# Design review: a nanobody against a DUF2750 domain-containing protein

The target was a DUF2750 domain-containing protein from the Rhizobium/Agrobacterium group.

Target sequence: MKEESVSKIKQILPATENWYRVLGSKDAPQFERVIFWAIVNDGEGDVVVGVPRENIGVIGAVSEWLSDVAGYIEIEPSQVSWLAEHPEELEQYNLVWGEG

Starting nanobody, numbered sequentially along its chain: QVQLQESGGGLVQAGGSLRLSCTTSGFTDNINVISWFRQAPGEEREFVGAIPIPSGLTDYADSVKGRFTISRDNAKNTFYLQMNSLKTEDTAVYYCAAQQNLGGRFRRADSVDYWGQGTQVTVSS

Co-folded model of the target and the binder:
């Protein structure tokens, strides 16, 4: 049962490249810079998660928070505002919307 | 259109080493996890190890941990499985696998989006 799963961080490393997790909706995407990568076991299996600055210090169900993530993309920081204004350009990244 | 091609399989004595290669083509920029699975005769495909591309993290099945290493050639879209201290129970067909757009679990064969054709590794005693 999902509500009884306990997330455990198995590995964690600083991110070294310009990766962003993409959230929100297809028409209004949100971008958060990934500063750590982690492997988390949520009681049902291993999942790779990108940890943004906004989630530093938040303990517990990390994999549950990332269920709202459409995917991860590598882009230059200068591209973020443009992609936010032109979300149709995200089609090339195979993001999965609406399931978190 | 993602294509995966393994190479480097063969016959090796127990205790020996072998390096498998997986060359990727197509839309590899969208691949989030490259993994290796293996299948012995009469068995289901078994997870060997994975490298989630953005992270530099690697993860391995307990049965190969410390003996096998996955690495990436940044210039060639090629991934390697270095197999050391080989045992007869490592005999299997080894498959390169790819999984796109994370959110799913990566140790399961049913999470794989693309498979290679497989390469035979035979470890003799």
């Amino acid at each position: 049962m999902k509500e009884e799963s306990v997330s455990k961080i198995k590995q964690i490393l600083p991110a070294t490249e310009n990766w962003y997790r993409v959230l929100g909706s297809k028409d209004a995407p949100q971008f958060e810079r990934v500063i750590f990568w982690a492997i988390v076991n949520d009681g049902e299996g291993d999942v790779v998660v990108g940890v943004p600055r906004e989630n530093i210090g938040v303990i517990g169900a990390v994999s549950e928070w990332l269920s709202d993530v459409a995917g991860y993309i590598e882009i230059e920081p200068s591209q973020v505002s443009w992609l936010a204004e032109h979300p149709e350009e995200l089609e090339q990244y195979n993001l999965v919307w609406g399931e978190g | 259109q993602v294509q995966l091609q393994e190479s480097g399989g063969g016959l090796v004595q127990a205790g020996g080493s072998l390096r498998l290669s997986c060359t990727t083509s197509g839309f590899t920029d969208n691949i989030n996890v490259i993994s290796w699975f293996r299948q012995a005769p009469g068995e289901e495909r078994e997870f060997v190890g994975a490298i989630p591309i953005p992270s530099g993290l690697t993860d391995y099945a307990d049965s190969v941990k410390g003996r096998f290493t996955i690495s990436r050639d940044n210039a060639k879209n090629t991934f390697y499985l270095q197999m050391n201290s080989l045992k007869t129970e490592d005999t299997a067909v080894y498959y390169c696998a790819a999984q796109q757009n994370l959110g799913g679990r990566f140790r399961r064969a049913d999470s794989v989006d693309y498979w290679g054709q497989g390469t035979q590794v035979t470890v003799s005693s």

All structures and effects on binding described here were computed, not measured in an experiment.

## 1. L57I

The first variant made the change L57I in CDR2 of the starting design, the initial parent. Leu57 lay against target Leu13, Trp37, Ala38 and Ile39.

The change was predicted to weaken binding and was dropped. The complex could not be modelled reliably, leaving the contacts of Ile57 unknown. Isoleucine is as large as leucine but branches nearer the backbone, so this hydrophobic patch may be sensitive to shape.

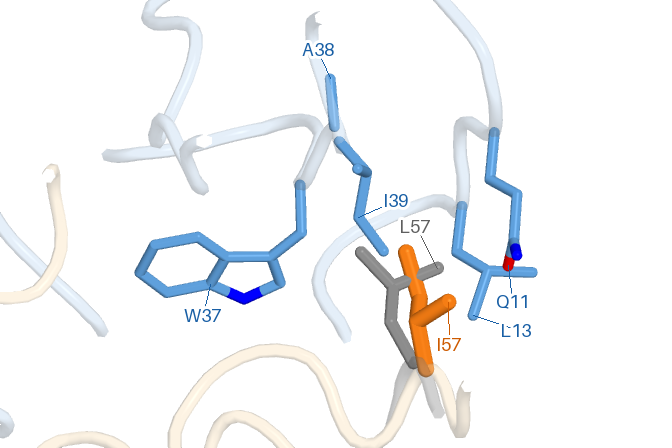
L57I near target Leu13, Trp37, Ala38 and Ile39, with the old side chain gray, the new one orange and target residues blue. The close-ups each come from a single predicted structure, whose polar contacts are dashed; the text goes by what most predictions agree on, which may be fewer bonds.

## 2. N101R/R105Y

N101R/R105Y altered CDR3. Asn101 only grazed target Val96, while Arg105 formed salt bridges with target Asp42 and Glu44 and rested on Gly45 and Val47.

Predicted binding strengthened greatly, and this variant became the parent. Arg101 now lay against Val96. Tyr105 hydrogen-bonded to Asp42 and covered that residue, Glu44, Gly45 and Val47. A ring with a polar tip may suit this acidic loop better than a flexible cation, and the longer side chain at 101 may add useful packing. Neither change was tested alone, so the credit could not be divided.

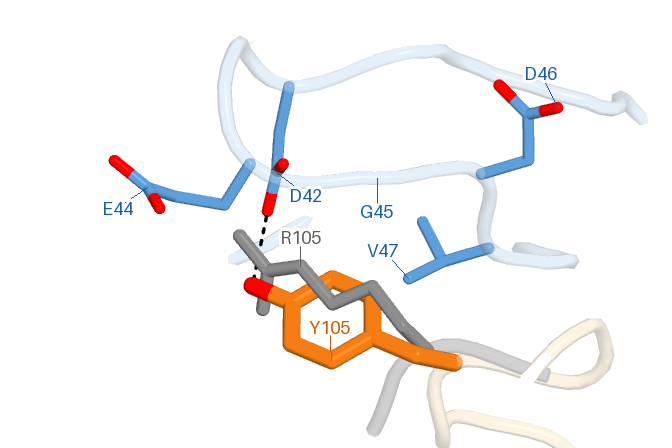
R105Y beside target Asp42, Glu44, Gly45 and Val47.

## 3. L57M/Y105G

L57M/Y105G replaced Leu57, which in this parent touched target Gln11 as well as the hydrophobic patch, and Tyr105, which covered the target's Asp42 loop.

The pair was predicted to weaken binding sharply and was discarded. Met57 kept leucine's contacts and added target Ile12, but binder Pro54 lost its backbone hydrogen bond to target Trp37. Gly105 merely skimmed target Gly45, Asp46 and Val47. Losing the ring was a plausible cause, though this variant alone could not separate the changes.

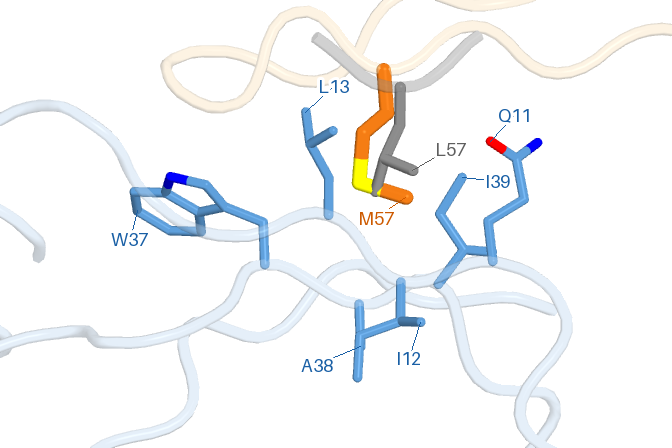
L57M among target Gln11, Ile12, Leu13, Trp37 and Ile39.

## 4. D59N

D59N neutralized a CDR2 aspartate that touched target Ile39 and sat near the similarly charged target Asp46.

The result was a large predicted weakening of binding, so Asp59 stayed. Asn59 still touched Ile39, binder Arg108 gained a hydrogen bond to the backbone of target Glu44, and binder Arg107 was no longer near target Lys10. These apparently favorable shifts did not explain the result. Relieving an apparent charge repulsion was a poor guide here.

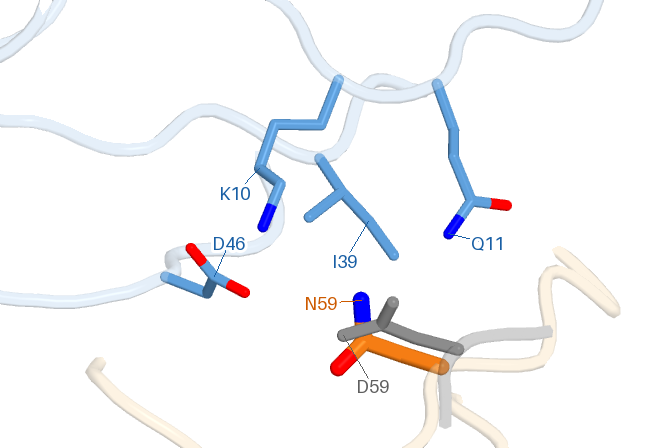
D59N with target Lys10, Gln11, Ile39 and Asp46.

## 5. L57M

L57M was next made alone, at the leucine contacting target Gln11, Leu13, Trp37, Ala38 and Ile39.

Predicted binding was essentially unchanged, and the parent was retained. Met57 reached the same residues, although the backbone hydrogen bond between binder Pro54 and target Trp37 again disappeared. Flexible methionine could probably adapt to the patch where isoleucine could not. This also pointed to Y105G as the main cost in variant 3.

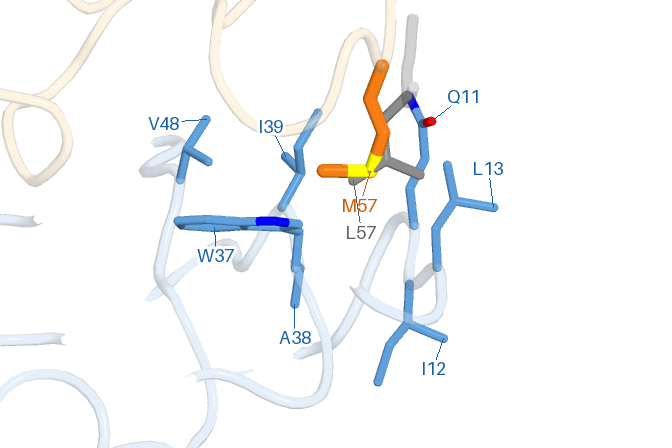
L57M against target Gln11, Leu13, Trp37, Ala38 and Ile39.

## 6. D59Y/Y105D

D59Y/Y105D exchanged the residue types at two sites. Asp59 had touched target Ile39 near Asp46, and Tyr105 had hydrogen-bonded to target Asp42 while lying along its loop.

Binding was predicted to weaken greatly, and neither change was kept. No dependable binding geometry emerged. Asp105 would have brought negative charge to an acidic loop, and replacing Asp59 had already been costly, so either change could have contributed.

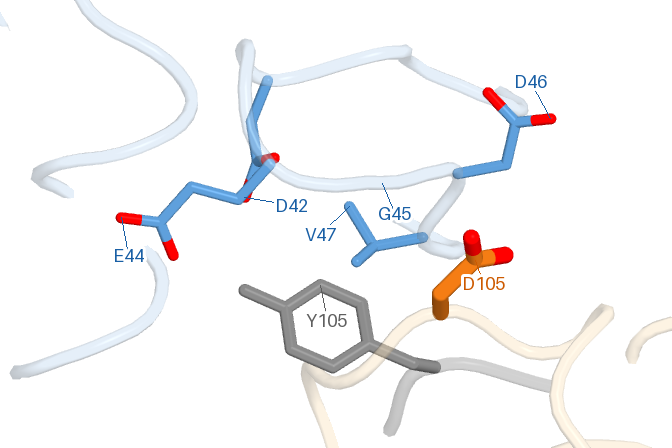
Y105D near target Asp42, Glu44 and Asp46.

## 7. N32K

In CDR1, N32K lengthened a side chain that made only glancing contact with target Trp19.

This change was predicted to strengthen binding, and the variant became the parent. Lys32 settled against Trp19. Its longer reach probably helped, and a positive charge can interact favorably with an aromatic ring.

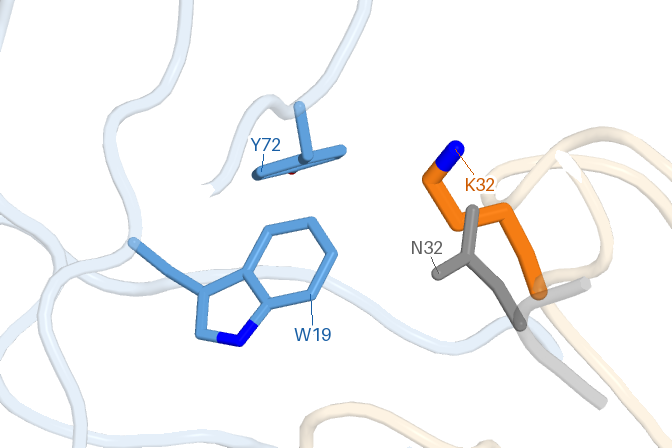
N32K beside target Trp19 and Tyr72.

## 8. G103S

G103S added a small side chain at a CDR3 glycine that brushed target Val47 and Val48.

Modelled binding weakened, so Gly103 remained. Ser103 had no persistent contact with the target. Glycine may have allowed a loop shape or close approach that serine hindered, though the contacts did not establish this.

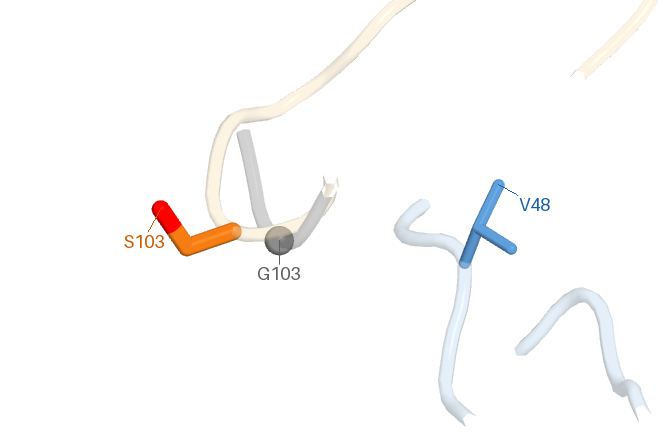
G103S near target Val48.

## 9. K32L

K32L put a neutral, hydrophobic residue in place of the lysine resting on target Trp19.

The prediction was for weaker binding, and the parent kept Lys32. Leu32 also lay against Trp19, which suggested that hydrophobic contact alone did not account for lysine's benefit. Length, positive charge or both probably mattered.

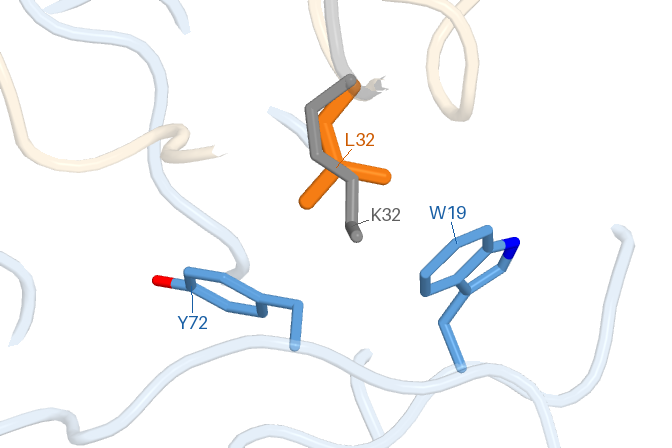
K32L with target Trp19 and Tyr72.

## 10. L57N/T58Q

L57N/T58Q placed amide side chains at adjacent CDR2 positions. Leu57 spanned target Gln11, Leu13, Trp37, Ala38 and Ile39, and Thr58 made a backbone hydrogen bond to Gln11.

Together the changes were predicted to weaken binding, and both were dropped. Gln58 preserved the backbone bond. Asn57 hydrogen-bonded to Gln11 and still touched Leu13 and Ile39, but no longer reached Trp37 or Ala38. Poorer coverage of the hydrophobic patch was the likely cost, although an effect of T58Q could not be excluded.

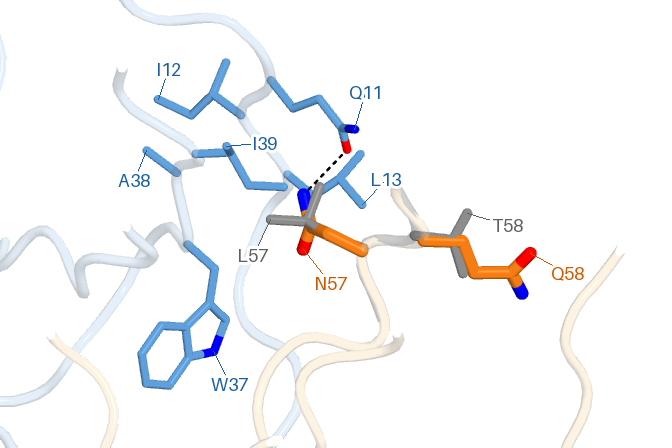
L57N/T58Q alongside target Gln11, Leu13, Trp37, Ala38 and Ile39.

## 11. K32R

K32R substituted another basic residue for the lysine in contact with target Trp19.

Predicted binding strengthened, making this variant the parent. Arg32 stayed against Trp19 and added a hydrogen bond to the backbone of target Tyr72. The guanidinium group probably preserved what lysine offered the ring while reaching a further polar partner.

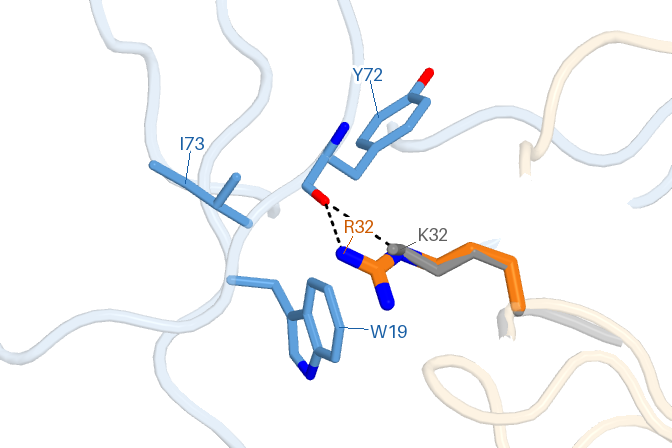
K32R next to target Trp19, Tyr72 and Ile73.

## 12. D113N

D113N removed a negative charge from CDR3, at a residue with no lasting target contact.

The change made no appreciable difference to predicted binding and was not adopted. Asn113 also stayed clear of the target, suggesting that this charge contributed little to the interface.

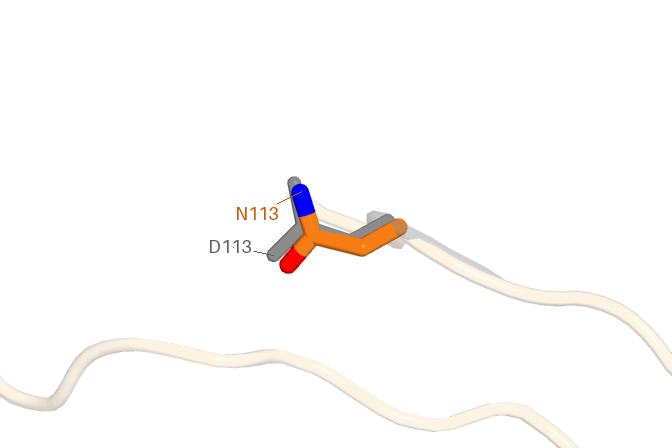
D113N, with no target residue close enough to be drawn.

## 13. R32W/L57W

R32W/L57W introduced tryptophan into CDR1 and CDR2. Arg32 had engaged target Trp19 and the Tyr72 backbone, while Leu57 had covered the patch around target Trp37.

A steep weakening of binding was predicted, and the parent stood. Trp32 touched Tyr72 but lost the hydrogen bond and the Trp19 contact. Trp57 hydrogen-bonded to target Gln11 and retained Leu13 and Ile39, but lost Trp37 and Ala38. The backbone hydrogen bonds of binder Pro54 and Thr58 to the target also vanished. The bulky ring may have displaced CDR2, but neither change was isolated.

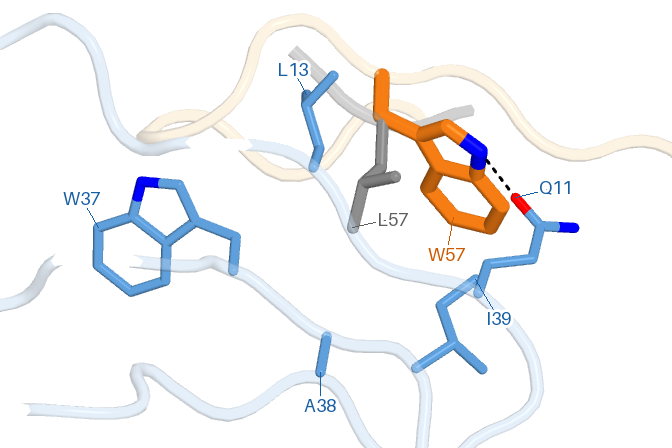
L57W among target Gln11, Leu13, Trp37, Ala38 and Ile39.

## 14. G104V

G104V placed a branched side chain at a CDR3 glycine that lightly touched target Asp46 and Val47.

Computed binding stayed about level, and Gly104 was retained. Val104 made the same marginal contacts. The position seemed to have room for a side chain but little for it to engage.

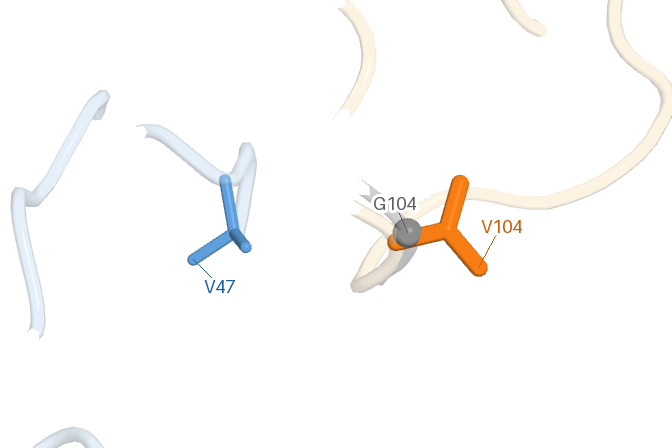
G104V near target Val47.

## 15. N30S

N30S shortened a CDR1 side chain that rested against target Asn94.

The variant was predicted to bind about as well as the parent and was not carried forward. Ser30 only grazed Asn94, so the fuller contact was probably worth little.

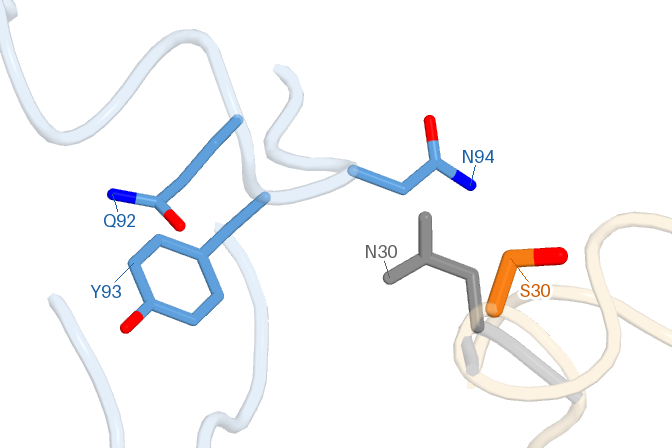
N30S beside target Gln92, Tyr93 and Asn94.

## 16. Q100K

Q100K added a positive charge in CDR3, where Gln100 just reached target Asn94.

Predicted binding hardly moved, leaving the parent in place. Lys100 made similarly faint contact with Asn94, and its charge apparently found no useful partner.

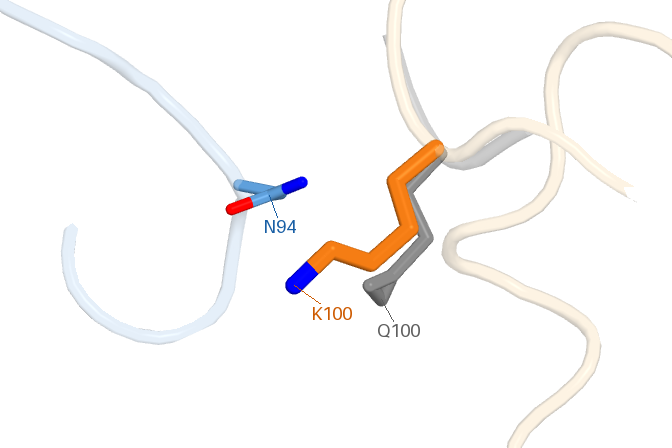
Q100K near target Asn94.

## The final design

The best design overall was variant 11, which carried N32R/N101R/R105Y relative to the start. It was predicted to bind far more strongly than the starting nanobody, and its interface was modelled with confidence.

Final sequence: QVQLQESGGGLVQAGGSLRLSCTTSGFTDNIRVISWFRQAPGEEREFVGAIPIPSGLTDYADSVKGRFTISRDNAKNTFYLQMNSLKTEDTAVYYCAAQQRLGGYFRRADSVDYWGQGTQVTVSS

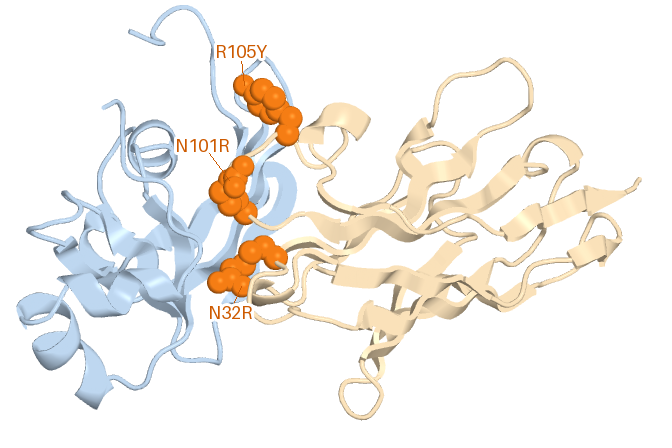
The final complex, with the target pale blue, the binder pale orange and the side chains of N32R/N101R/R105Y as orange spheres.

## What this target wants from a binder

The predictions favored a hydrophobic center on the target's strands. Binder Leu57 covered target Leu13, Trp37, Ala38 and Ile39. Methionine served about equally, whereas isoleucine and the pairs containing asparagine or tryptophan there fared worse. Binder Pro52, Pro54, Leu102 and Phe106 extended the packing, Pro54, Thr58 and Phe106 supplied backbone hydrogen bonds, and Arg107 formed a salt bridge with target Asp46. None of these supporting positions was tested alone.

Around that center, the predictions favored a long, basic side chain at binder position 32, preferably arginine, to meet target Trp19 and the Tyr72 backbone. They also favored Tyr105 on the target's acidic loop together with Arg101 against target Val96. Variants with glycine or aspartate at 105 did far worse, although each carried another change.

The models argued against replacing binder Gly103 or Asp59, despite the glycine's slight contact and the aspartate's like-charged neighbor. The changes tried at binder positions 30, 100, 104 and 113 were tolerated but brought no predicted gain.